Client: The binder covers a patch of helices, strands and loops on an Rrf2 family transcriptional regulator from a Gemmatimonadota bacterium.

The target sequence is: MISKTGEYALRAVVYIVTEGKGASLRANEIAEALGVPANYLSKTLHQLARAGILSSERGPRGGFRLARSPEDLSLADVLEPLDPTWLDCGCLLGLPRCSEVHSCPLHERWKKVREPVCQFFQETTLAEVLKAPSAVPRN

The starting binder is: DEVEALERQLEIFYENIEKIEDDEYDDDVKEEILNGFFKFGLALLELYKGKNDEKLAKLVKEFRDDASQVIYLFPEEISEEFEREFYNQ

Predicted structure:
């Protein structure tokens, strides 16, 4: 399903939007709040910054903020820089990527399961997540 | 004083790390700066443990907070050492 890196990225971005309130937050502050290793989160946050999901201020005294409006960012936008193949939905059996030309016997059934899931991530915005109660996990 | 001298050294590291982020250095120079930064942090910890100094404790806390922003620049082995030494609490 979603990788550990993808999970941490989603939780971190939600935390930045809800607790940052437009200000930049430091990687160790976010990591502490989420209960994740600071080194792992720092790498993930910088990947998101390189992809334009977050904005990162230079140097050790910098921080992270959302680079675009929550209304303009989907859950898929956050995940894509970290695991682009997740949205392409690899073969259910873990074999080389299936396609309409090189499909396994389960391809059509898997496609019917996968497509609604992919669509949910593509259509759900960060703004919608923020409206849910207790959207930010506590640690 | 001694703590102010350490703060000045830390500022020099920060300036060099910003240049690393701007891709202004060859890989060899980058590696030397990053290794020096980590070793400087370890030295701060040892000084803090030995002196029980309130100003030094504040500097160690600032180092921990600031280093987390740039730990992504380090090789995995060293970033894991960073985690053990500064963030495993």
């Amino acid at each position: 399903m979603i990788s550990k890196t993808g999970e941490y990225a989603l939780r971190a971005v939600v935390y930045i939007v809800t607790e940052g309130k437009g200000a930049s937050l430091r990687a160790n502050e976010i990591a502490e709040a989420l209960g994740v290793p600071a080194n792992y989160l720092s790498k993930t946050l910088h990947q998101l910054a390189r992809a334009g999901i977050l904005s990162s201020e230079r140097g050790p005294r910098g921080g992270f903020r959302l680079a675009r409006s929550p209304e303009d960012l989907s859950l898929a936008d956050v995940l894509e820089p970290l695991d682009p193949t997740w949205l392409d939905c690899g073969c259910l059996l873990g074999l080389p990527r299936c396609s309409e030309v090189h499909s396994c016997p389960l391809h059509e059934r898997w496609k019917k399961v996968r497509e609604p899931v992919c669509q949910f991530f593509q259509e759900t915005t960060l703004a919608e997540v923020l409206k849910a109660p207790s959207a930010v996990p506590r640690n | 004083d001694e703590v102010e001298a350490l703060e000045r050294q830390l500022e020099i590291f920060y300036e060099n790390i910003e240049k690393i982020e701007d891709d202004e250095y060859d890989d060899d120079v980058k590696e030397e700066i990053l290794n020096g930064f980590f070793k400087f942090g370890l030295a701060l910890l040892e000084l803090y443990k030995g002196k029980n100094d309130e100003k030094l404790a504040k500097l160690v806390k600032e180092f921990r907070d600031d280093a987390s922003q740039v730990i992504y620049l380090f090789p995995e082995e060293i970033s894991e050492e960073f985690e053990r030494e500064f963030y495993n609490q």

What is that surface like?

Consultant: One side is a basic loop running from the target's Arg58 through Gly59 and Pro60 to Arg61, with Arg26 nearby. The other is helical, presenting Asn28, Ala38, Asn39, Ser42, Lys43 and His46. The binder meets them with helices 1, 3 and 4. All structures and binding outcomes here are computed estimates, and none has been measured.

Client: What does E11D do in the binder's helix 1?

Consultant: The variant ranks about the same, so the starting design stays. Like Glu11, the shorter Asp11 forms a salt bridge with the target's Arg61, which suggests that either acid can reach it.

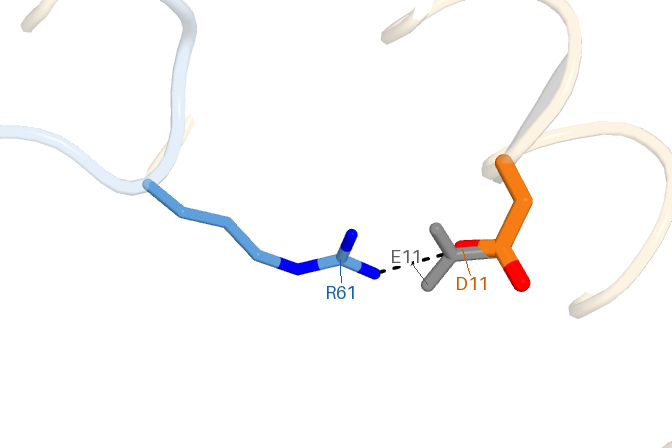
E11D beside the target's Arg61, with the old side chain gray, the new one orange and target residues blue. Dashes in these pictures mark polar contacts in a single prediction; the text follows the consensus of the predictions, so the two can differ.

Client: And Y72T, in helix 3?

Consultant: It is predicted to bind far worse and is dropped. The binder's Tyr72 lies against the target's Lys43 and His46, whereas the threonine variant has no reliable placement. A short, branched side chain probably cannot supply the ring's broad packing surface.

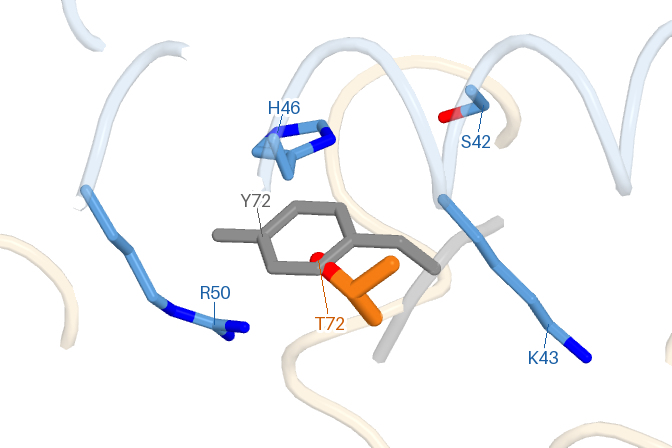
Y72T with the target's Ser42, Lys43, His46 and Arg50.

Client: What about Y14V together with E21Q?

Consultant: Computed binding goes up sharply, making this the best design so far. The binder's Val14 packs on the target's Pro60 and Arg61, as the tyrosine did. Gln21 keeps the glutamate's hydrogen bond to the target's Gly59 backbone and adds packing against Arg58. The binder's Asp22 and Asp66 also settle against Arg58 and Arg61 respectively, though its Ser68 loses hydrogen bonding to the target's Asn28. A closer fit around the loop may explain the gain, but neither edit can be credited alone.

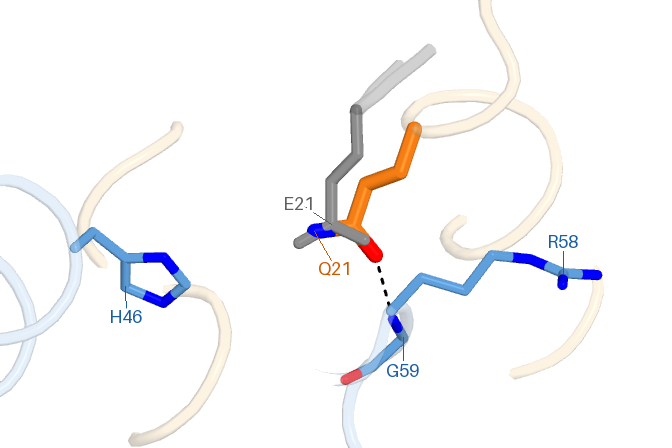
E21Q with the target's His46, Arg58 and Gly59.

Client: With those carried forward, how do Y72A and E83F fare?

Consultant: The pair ranks worse and is not kept. The binder shifts, and its Ala72 contacts the target's Ser42, Phe64 and His46, without the tyrosine's packing on that histidine. The binder's Glu83 had hydrogen bonded to the backbone of the target's Ala38 and Asn39; Phe83 rests on Lys43 instead. The shift also brings the binder's Asp65 near the target's like-charged Glu32. Any of these could contribute.

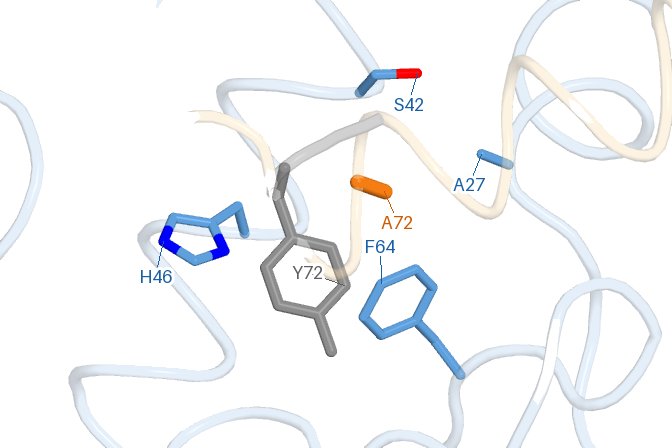
Y72A with the target's Ala27, Ser42, His46 and Phe64, the old binder laid onto the new pose.

Client: What happens with E11R?

Consultant: It comes out far behind in the prediction, with no trustworthy pose. The edit replaces the acidic partner of the target's Arg61 with another positive charge, so repulsion is the likely cause. Glu11 stays in the binder.

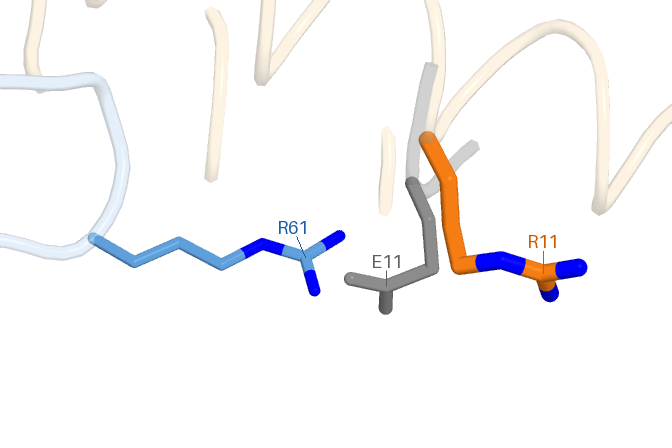
E11R beside the target's Arg61.

Client: How does D66E do in helix 3?

Consultant: Computed binding falls steeply, and the edit is discarded. The binder's Asp66 forms salt bridges with the target's Arg26 and Arg61 while packing on Pro60 and Arg61. With glutamate, the model cannot settle on a complex. The charge is unchanged, so the extra length presumably fits poorly here.

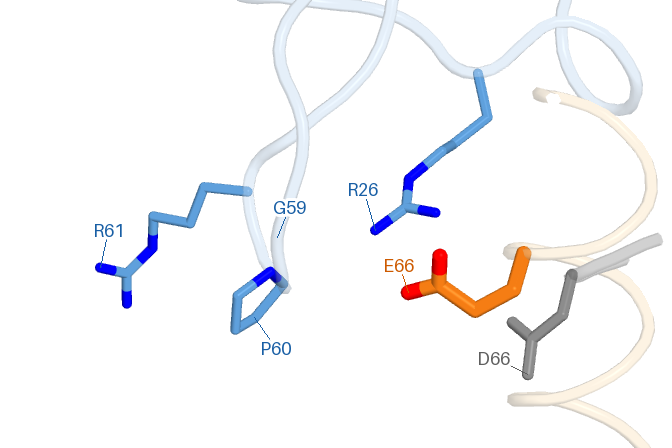
D66E with the target's Arg26, Gly59, Pro60 and Arg61.

Client: And D65Y combined with Q69D?

Consultant: This variant ranks far worse and is set aside, its placement uncertain. The binder's Asp65 hydrogen bonds to the target's Asn28. Its Gln69 reaches the backbone of the target's Ala27 and packs on Pro60, Gly62 and Phe64. Tyrosine may crowd the first site, or aspartate may be too short for the second; the pair cannot tell us which.

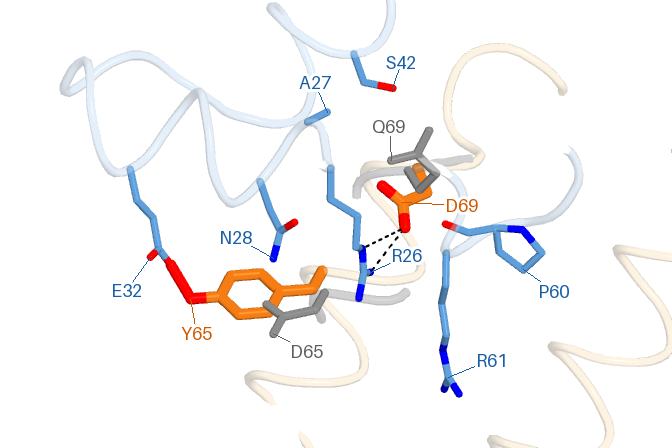
D65Y and Q69D with the target's Arg26, Ala27, Asn28, Glu32, Ser42, Pro60 and Arg61.

Client: What comes of D22Q?

Consultant: The prediction is essentially level, and the best design so far keeps Asp22. Glutamine gives up the salt bridge to the target's Arg58 but still packs against it, and the binder's Glu18 gains packing there. That particular charge pair seems dispensable.

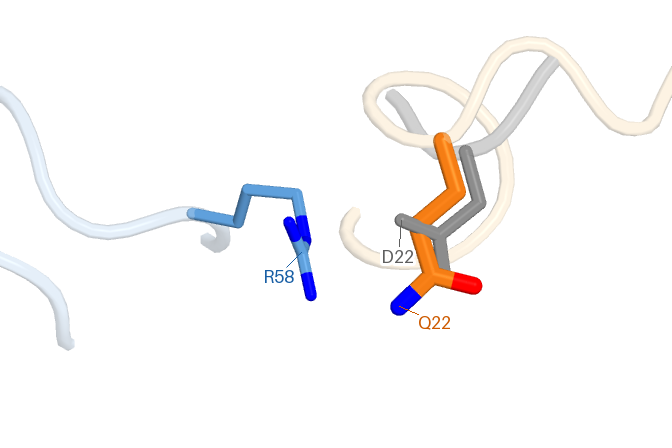
D22Q beside the target's Arg58.

Client: In helix 4, what about S79V with E80L?

Consultant: The variant is predicted to bind much worse, lacks a dependable pose and is dropped. The binder's Ser79 hydrogen bonds to the target's Asn39 through both backbone and side chain, while Glu80 only grazes that residue. Valine has no hydroxyl to offer, which may matter, but the leucine could share the blame.

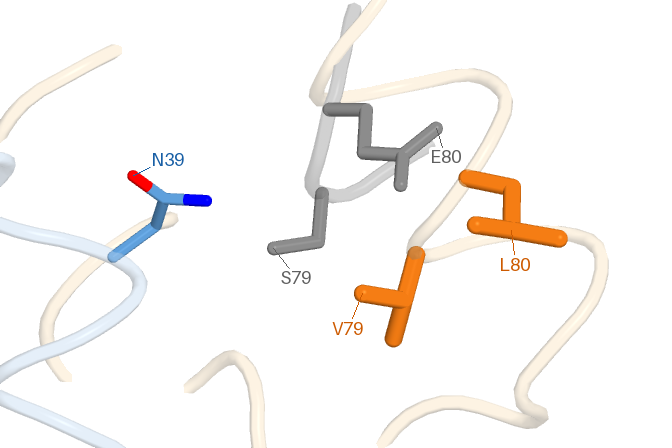
S79V and E80L beside the target's Asn39.

Client: How does Q21D compare?

Consultant: It ranks far worse, so Gln21 stays. Asp21 still packs on the target's Arg58 and hydrogen bonds to the Gly59 backbone, so the local contacts do not explain the drop. Helix 3 does rearrange: the binder's Ser68 moves from the target's Asn28 toward Ala38 and Asn39, and its Asp65 loses a backbone hydrogen bond to Arg26. Perhaps the shorter side chain holds the loop only at a cost elsewhere.

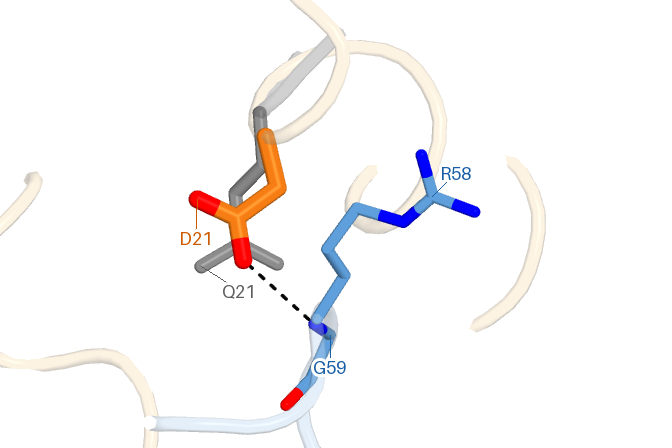
Q21D with the target's Arg58 and Gly59.

Client: What is the result for D66P?

Consultant: Computed binding goes down a long way, with no convincing complex, and Asp66 is retained. Proline cannot pair with the target's Arg26 or Arg61, and it probably distorts the binder's helix 3 as well.

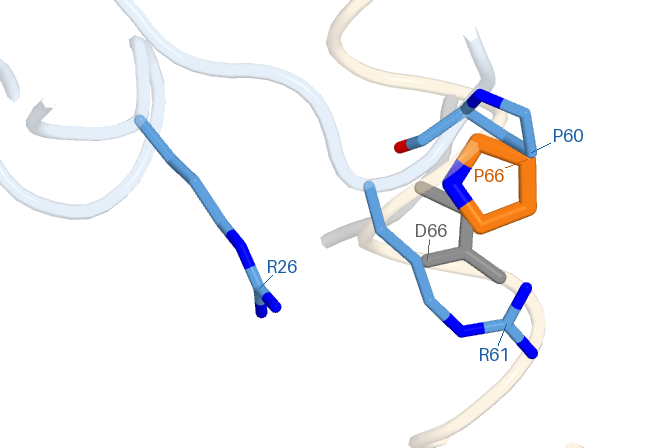
D66P with the target's Arg26, Pro60 and Arg61.

Client: And Q21K alongside D22S?

Consultant: They come out far behind in the prediction and are not kept. The binder's Gln21 and Asp22 both lie against the target's Arg58, and the variant's position is unresolved. Adding a positive charge while removing a negative one plausibly disfavors this basic loop, though the two effects cannot be separated.

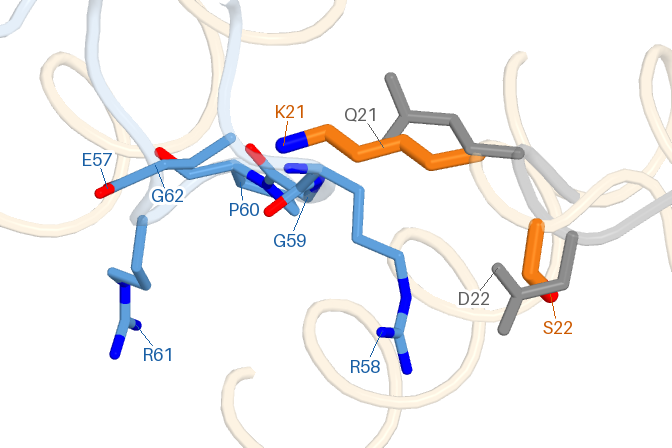
Q21K and D22S with the target's loop from Glu57 to Gly62, the variant laid onto the earlier design's pose.

Client: What does V70S do?

Consultant: It ranks much worse, and the binder keeps Val70. That valine packs on the target's Pro60, while the serine variant finds no clear docking arrangement. A small polar group is probably a poor partner for the nonpolar proline ring.

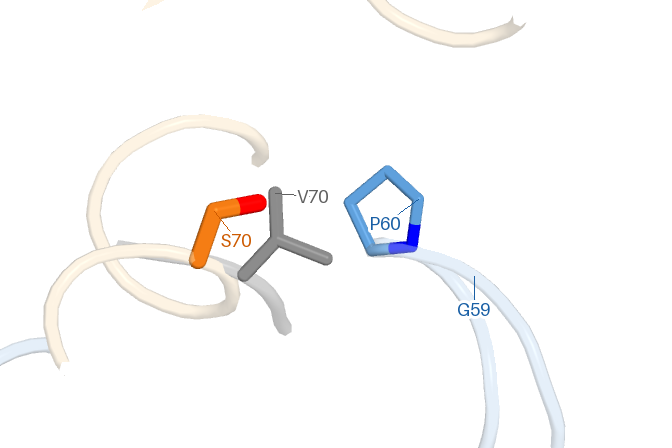
V70S with the target's Gly59 and Pro60.

Client: What about Q21N with D66W?

Consultant: Predicted binding is far worse, with no credible pose, so both are discarded. Asparagine shortens the binder side chain that reaches the target's Gly59. Tryptophan puts a bulky, uncharged ring where the binder's Asp66 pairs with the target's Arg26 and Arg61. Either could be responsible, since other edits at each position also rank far worse.

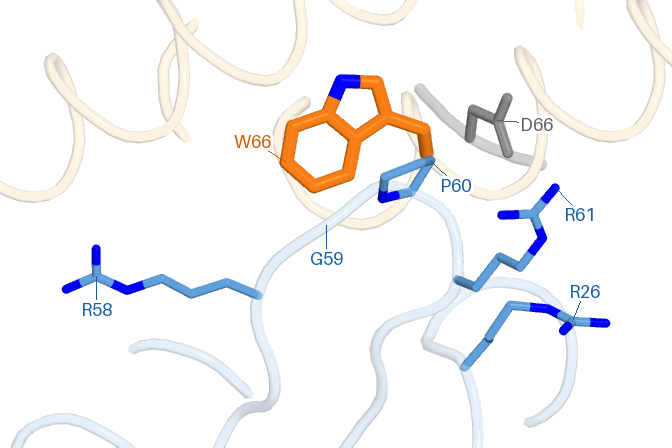
D66W with the target's Arg26, Arg58, Gly59, Pro60 and Arg61.

Client: How does S79A fare?

Consultant: It ranks worse, and Ser79 stays. The binder's Ala79 keeps the backbone hydrogen bond to the target's Asn39 but loses the one made by the serine side chain. That points to a useful role for the hydroxyl.

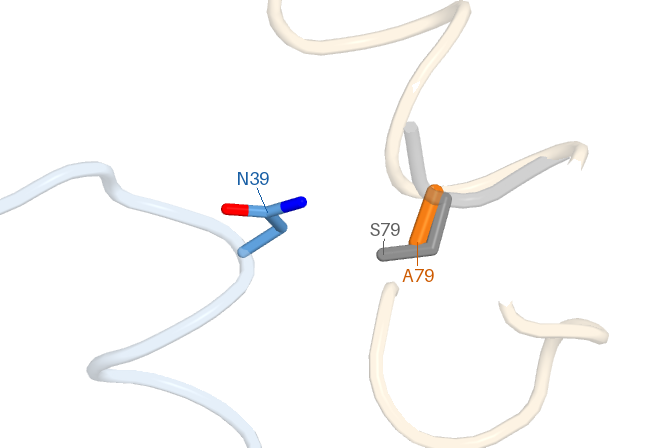
S79A beside the target's Asn39.

Client: And S68V?

Consultant: It comes out ahead in the prediction and becomes the best design so far. Like the serine, the binder's Val68 packs on the target's Asn28 and makes a backbone hydrogen bond to Ser42, but it also reaches Ala38 and Asn39. The binder's Ile71 and Ser79 gain contact with the target's Lys43, and its Phe82 with Asn39, while Asp65 and Gln69 give up some contacts. Valine's methyl groups seem to fill space that serine leaves open.

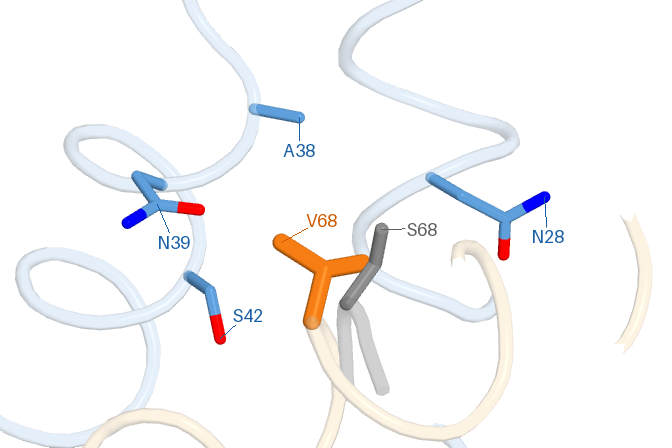
S68V with the target's Asn28, Ala38, Asn39 and Ser42.

Client: On that design, what do D65E and Y72F do?

Consultant: Computed binding drops heavily, no pose is reliable, and neither edit is kept. The binder's Asp65 hydrogen bonds to the target's Asn28, and its Tyr72 packs on His46. The longer acid or the missing hydroxyl might be at fault, but the contacts do not settle it.

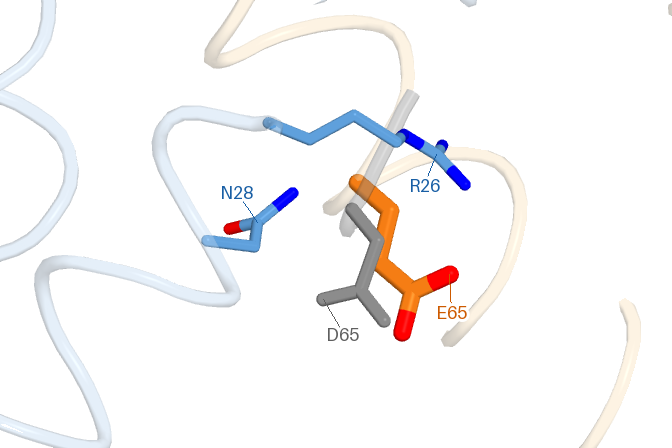
D65E with the target's Arg26 and Asn28.

Client: Which design is best overall?

Consultant: The one carrying Y14V, E21Q and S68V. It is predicted to bind far better than the start, and its modelled interface is confident.

Its sequence is: DEVEALERQLEIFVENIEKIQDDEYDDDVKEEILNGFFKFGLALLELYKGKNDEKLAKLVKEFRDDAVQVIYLFPEEISEEFEREFYNQ

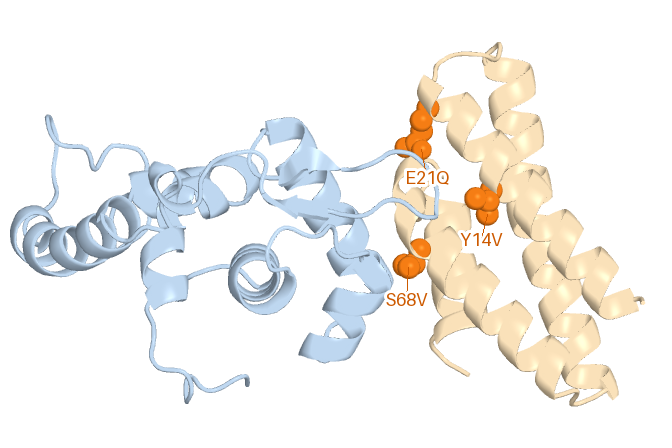
The final complex, with the target pale blue, the binder pale orange and side chains that differ from the start as orange spheres.

Client: So what does this target want from a binder?

Consultant: Around the target's basic loop, the predictions favor an acid of either length at binder position 11, aspartate specifically at 66, and nonpolar Val70 against the target's Pro60. They also favor the binder's Val14 and Gln21 as a pair, while position 22 tolerates neutral glutamine.

Against the target's helices, they favor a compact nonpolar valine at binder position 68, tyrosine at 72 against the target's His46, and a serine hydroxyl at 79 for the target's Asn39. The binder's Asp65, Gln69 and Glu83 are sensible to keep, although they change only in paired edits.

The predictions argue against positive charge facing the target's arginines, and, in the binder, against aspartate at 21, a longer acid or proline at 66, and small polar replacements at 70 or 72.